# Substitutions in an antibody Fv against an Enterococcus PcfJ domain-containing protein

The target was a PcfJ domain-containing protein from Enterococcus.

Target sequence: MKKLEQEIDEYMFLVPKKLEEIVEEGKNLNHCVGSYVEKHKTGETTIIFMRKKESQDQSLYTIEYKNKHIVQIQGYKNKEVIPEKVREVANKWVKKIS

Starting Fv, numbered sequentially along each chain: VH: EVKLEESGGGLVQPGGSMKLSCAASGFRIGHVYNDWVRQSPEKGLEWVAEIGIIFTDPAIHYAESVKGRFTVSRDDSKSSVYLQMNSLRAEDTGIYYCSGLDGMYWGQGTLVTVSA VL: QVVLTQSPGIMSASPGEKVTITCSASSSLKYMYWFQQKPGTSPKLWIYSTSVLASGVPARFRGSGSGTSYSLTISRMEAEDAATYYCQQHRSYPYTFGGGTKLEIK

All structures, and all judgments of whether binding rose, fell or held, were computed rather than measured.

## 1. VH Tyr33→Asp

VH Tyr33→Asp was predicted to improve binding over the starting design. In CDR-H1, the tyrosine had rested against target Lys17, whereas the aspartate formed a salt bridge with target Lys18. An acid probably suited these adjacent lysines better than an aromatic ring. The mutant became the best design so far.

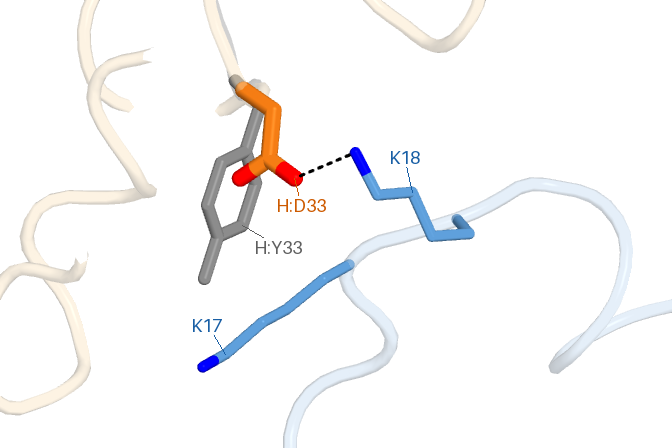
VH Tyr33→Asp beside target Lys17 and Lys18, with the old side chain gray, the new one orange and target residues blue. Each close-up shows one of several predicted models, with close polar atoms joined by dashes; some don't hold up in repeat predictions, and the text doesn't count them.

## 2. VH Leu101→Met

With VH Leu101→Met, predicted affinity stayed near that of the best design so far. Methionine kept this CDR-H3 position's contacts with target Leu19 and Lys41 and also reached His40. Elsewhere, VL Tyr33 settled against target Glu20, but VH Asp102 drew near the same acid, and repulsion may have offset the gains. Leucine was retained.

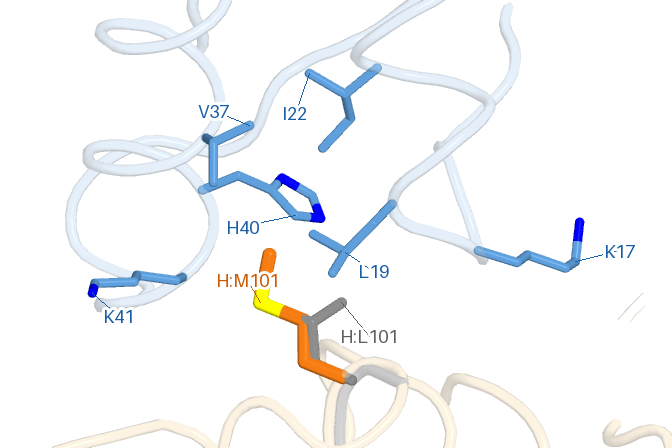
VH Leu101→Met near target Leu19, His40 and Lys41.

## 3. VH Ile54→Leu/Thr56→Leu

Per the model, VH Ile54→Leu/Thr56→Leu probably left recognition intact. In CDR-H2, position 54 shifted from target Met1 to Leu4, and position 56 from target Glu5 to Lys3. VH Phe55 lost contact with target Val15, and VH Asp57 lost its salt bridge to target Lys3. The loop appeared to exchange contacts without net benefit, and neither substitution was kept.

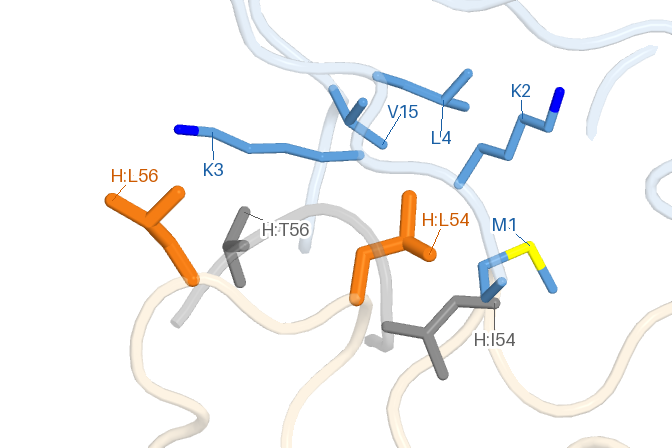
VH Ile54→Leu/Thr56→Leu near target Met1, Lys3 and Leu4, with the old binder laid onto the new pose.

## 4. VH Asp57→Asn

The VH Asp57→Asn mutant was expected to bind about as tightly as the best design so far. A hydrogen bond to target Lys3 replaced the salt bridge, suggesting that a neutral polar group sufficed at this CDR-H2 position. Aspartate was retained.

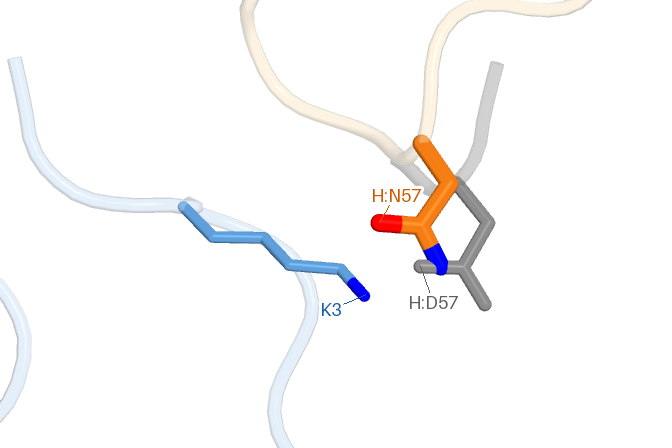
VH Asp57→Asn beside target Lys3.

## 5. VH Met104→Ile/VL Ser49→Thr

Upon VH Met104→Ile/VL Ser49→Thr, the complex was predicted to form more readily. Both positions kept their partners: target Leu19 and Lys41 for VH Ile104 in CDR-H3, and target Glu20 and Val23 for VL Thr49 in CDR-L2. Meanwhile, VH Thr56, Asp57 and Leu101 lost contacts with target Glu5, Lys3 and Leu19, respectively.

The contacts therefore did not explain the gain, although the β-branched side chains may have fitted more snugly. This mutant alone could not apportion credit, and both substitutions were carried forward.

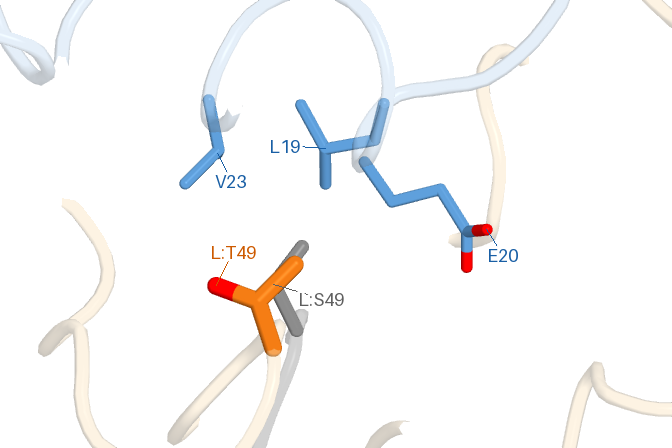
VL Ser49→Thr near target Leu19, Glu20 and Val23.

## 6. VL Tyr31→Trp

VL Tyr31→Trp was predicted to compromise binding. The larger CDR-L1 ring still lay against target Glu20 and Glu24, but the hydrogen bond to Glu24 disappeared. VL Tyr95 also lost a hydrogen bond to target Lys18, while VH Leu101 regained target Leu19. The tyrosine hydroxyl probably offered the acid something that bulk could not replace, and tyrosine stayed.

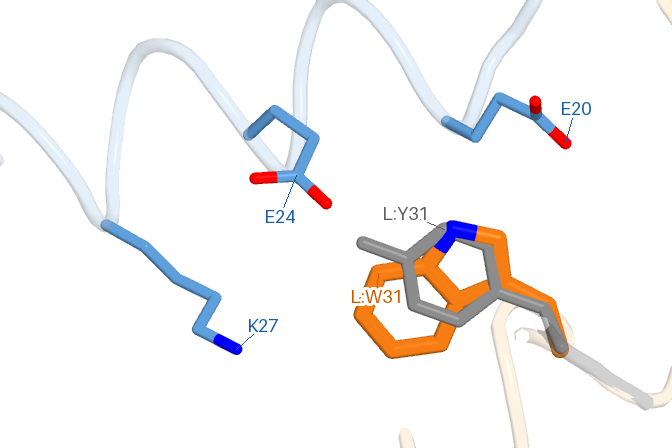
VL Tyr31→Trp near target Glu20, Glu24 and Lys27.

## 7. VH Phe55→Tyr

With VH Phe55→Tyr, computed affinity rose above that of the best design so far. The CDR-H2 ring remained against target Leu4 and Val15, and the residue gained a hydrogen bond from its backbone to that of target Glu5. In CDR-H1, VH Phe27 reached target Thr42, and VH His31 met target His40 and hydrogen-bonded to its backbone.

Since these new contacts did not involve the added hydroxyl, it may have acted indirectly, by adjusting how the loops sat. The substitution was carried forward.

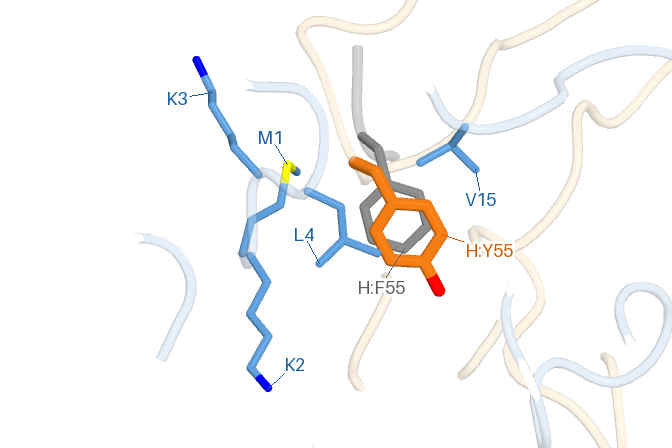
VH Phe55→Tyr near target Lys3, Leu4 and Val15.

## 8. VH Tyr105→Asp

Per the model, VH Tyr105→Asp probably impaired recognition. This CDR-H3 residue still touched target Lys41, but traded a hydrogen bond to its backbone for a salt bridge. VH Phe27 and Ile104 lost target Thr42 and Leu19, respectively. Charge pairing apparently could not make up for the tyrosine's reach and hydrogen bond, and the substitution was dropped.

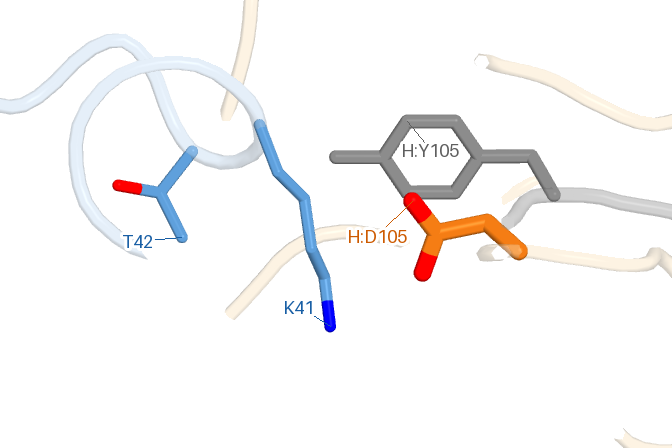
VH Tyr105→Asp beside target Lys41 and Thr42.

## 9. VH Asp57→Lys/Ile104→Leu

The VH Asp57→Lys/Ile104→Leu mutant was expected to bind less tightly than the best design so far. VH Asp57 had again been paired with target Lys3, whereas lysine found no lasting partner, plausibly through repulsion. VH Leu104 kept target Lys41 but lost Leu19, while VL Tyr48 picked up target Val37. Either substitution could have caused the decline, and neither was kept.

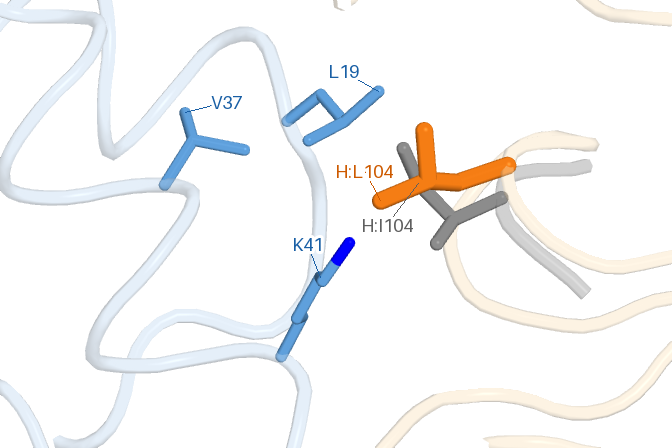
VH Ile104→Leu near target Leu19, Val37 and Lys41.

## 10. VH Asp33→Tyr/VL Thr49→Ser

Upon VH Asp33→Tyr/VL Thr49→Ser, the complex was predicted to form far less readily. The restored VH Tyr33 touched target Lys17 and Lys18 without the salt bridge, and VH Leu101 lost contact with that Lys18. VL Ser49 kept target Val23 but lost Glu20. Both reversions probably contributed, and both were discarded.

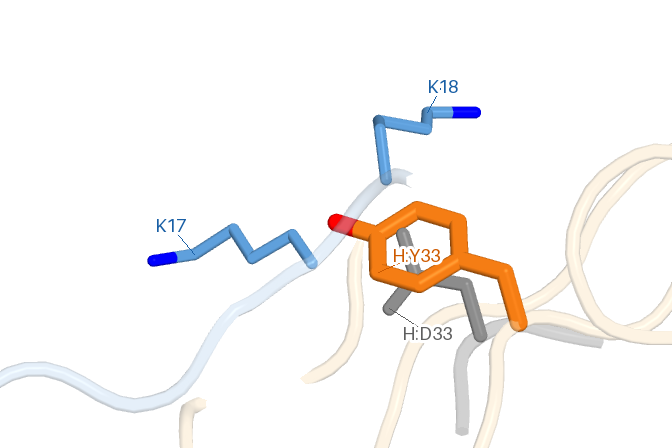
VH Asp33→Tyr beside target Lys17 and Lys18.

## 11. VH Ile104→Leu/VL Tyr31→Met

VH Ile104→Leu/VL Tyr31→Met was predicted to compromise binding severely. The leucine again missed target Leu19, and the methionine touched target Glu20 but lost all contact with Glu24. VL Tyr33 also lost its hydrogen bond to target Glu20, and VH Phe27 parted from target Thr42. Both polar and hydrophobic losses may have mattered, but their shares were unresolved. Neither substitution was kept.

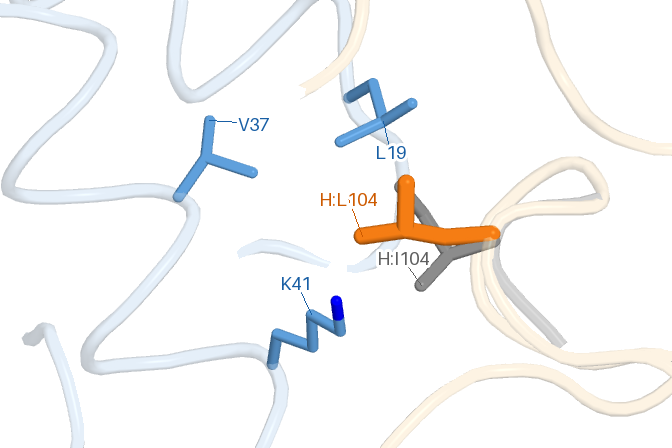
VH Ile104→Leu with target Leu19, Val37 and Lys41.

## 12. VH Leu101→Met

With VH Leu101→Met in this later background, computed affinity remained close to that of the best design so far. Leucine had touched target Lys18, Leu19 and Lys41, while methionine kept only the last, and VH Asp33 lost target Lys17. New hydrogen bonds from VL Tyr93 and Tyr95 to target Lys18 may have compensated. Leucine again stayed.

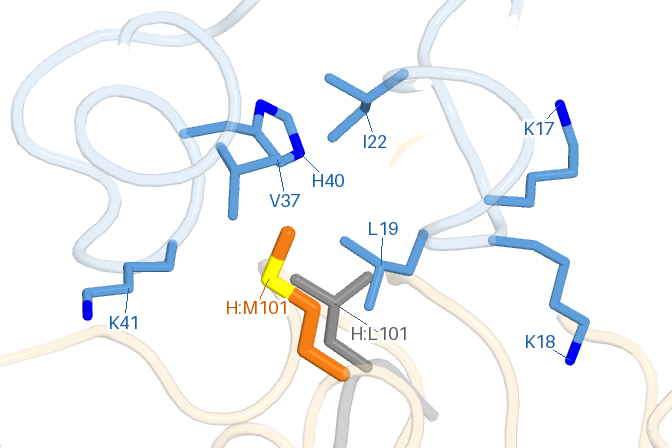
VH Leu101→Met near target Lys18, Leu19 and Lys41.

## 13. VH His31→Leu/VL Thr49→Ser

Per the model, VH His31→Leu/VL Thr49→Ser probably impaired recognition greatly. The histidine had nestled against target His40, Gly43 and Thr46, hydrogen-bonding to the backbone at His40 and Gly43, and the threonine had touched target Glu20 and Val23. A leucine side chain cannot form hydrogen bonds, but the mutant could not be placed reliably on the target, leaving that explanation tentative. Both substitutions were dropped.

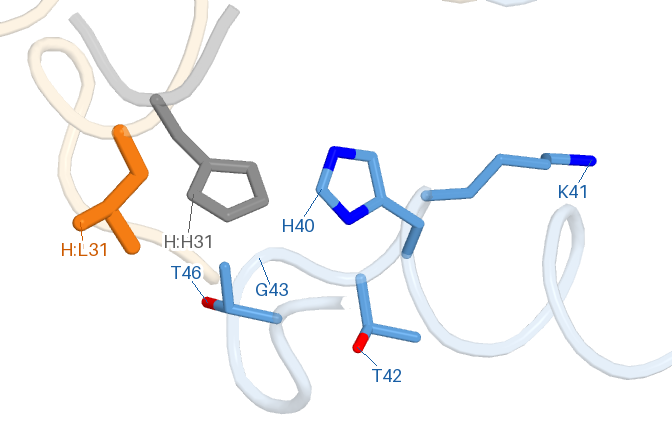
VH His31→Leu near target His40, Gly43 and Thr46.

## 14. VL Thr49→Ser

The VL Thr49→Ser mutant was expected to bind less tightly than the best design so far. Serine kept target Val23 but lost Glu20, although VL Tyr93 gained a hydrogen bond to target Lys18. This isolated reversion suggested that threonine's methyl group improved the fit. The decline was smaller than in mutants 10 and 13, implying that their VH substitutions had also been costly. Threonine was retained.

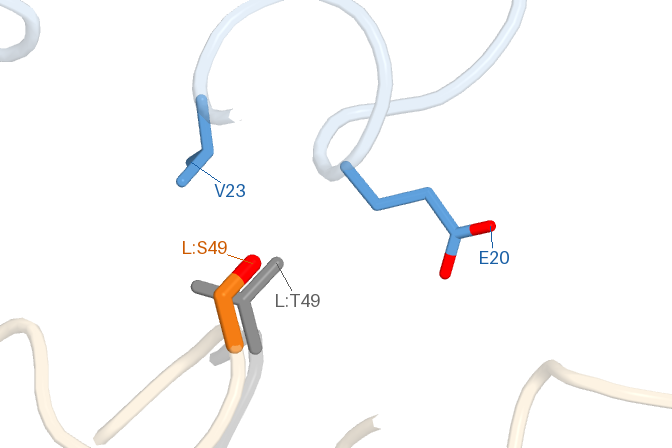
VL Thr49→Ser beside target Glu20 and Val23.

## 15. VL Tyr48→Asp

Upon VL Tyr48→Asp, the complex was predicted to form much less readily. This framework tyrosine had covered target Leu19 and Val23. The mutant's binding orientation was too uncertain to assign contacts, but a short, charged side chain probably suited that hydrophobic patch poorly. The substitution was discarded.

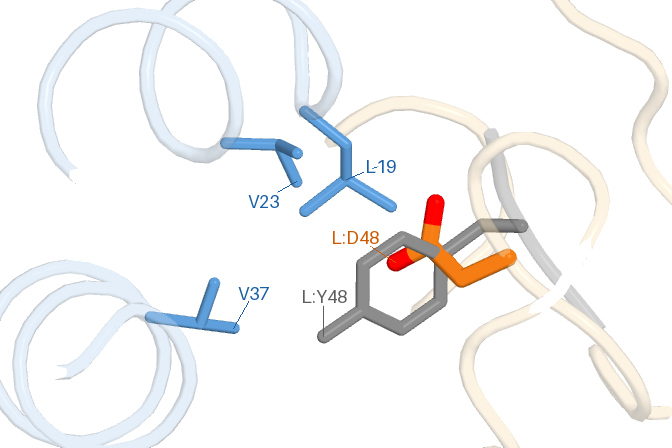
VL Tyr48→Asp near target Leu19, Val23 and Val37, with the mutant laid onto the earlier design's pose.

## Final design and target preferences

Mutant 7 was the best overall, with predicted binding far better than at the start. It carried VH Tyr33→Asp/Phe55→Tyr/Met104→Ile and VL Ser49→Thr.

Final sequence: VH: EVKLEESGGGLVQPGGSMKLSCAASGFRIGHVDNDWVRQSPEKGLEWVAEIGIIYTDPAIHYAESVKGRFTVSRDDSKSSVYLQMNSLRAEDTGIYYCSGLDGIYWGQGTLVTVSA VL: QVVLTQSPGIMSASPGEKVTITCSASSSLKYMYWFQQKPGTSPKLWIYTTSVLASGVPARFRGSGSGTSYSLTISRMEAEDAATYYCQQHRSYPYTFGGGTKLEIK

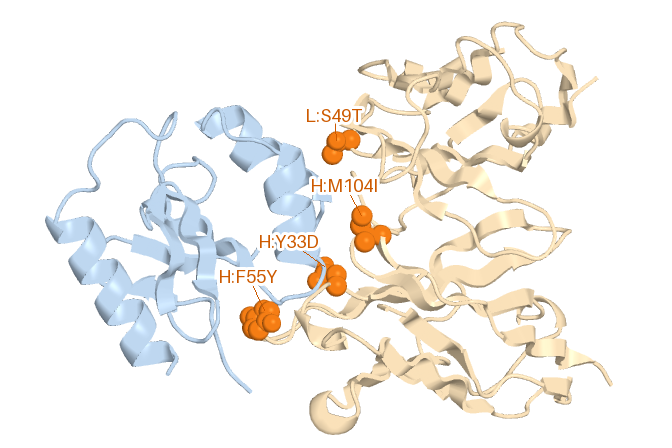
The whole final complex, with the target pale blue, the binder pale orange and side chains that differ from the start as orange spheres.

The predictions favored an acid at VH 33, joining VH Glu50 around target Lys18. Over target Leu19 and Val23, they favored uncharged, close-fitting side chains: aromatic VL Tyr48 and β-branched VL Thr49, alongside VH Ile104, whose own contribution was never isolated.

They also favored rings that combined surface contact with hydrogen bonding: VL Tyr31 at target Glu24, and VH Tyr105 and probably VH His31 along the target backbone from His40 to Gly43. Near target Leu4 and Val15, tyrosine was preferred to phenylalanine at VH 55. Methionine at VH 101, asparagine at VH 57 and paired leucines at VH 54 and 56 were tolerated without benefit.

The predictions argued against aspartate at VL 48 or VH 105, serine at VL 49 and tryptophan at VL 31. With less certainty, because they appeared only in combinations, lysine at VH 57, leucine at VH 31 or 104, and methionine at VL 31 were also disfavored.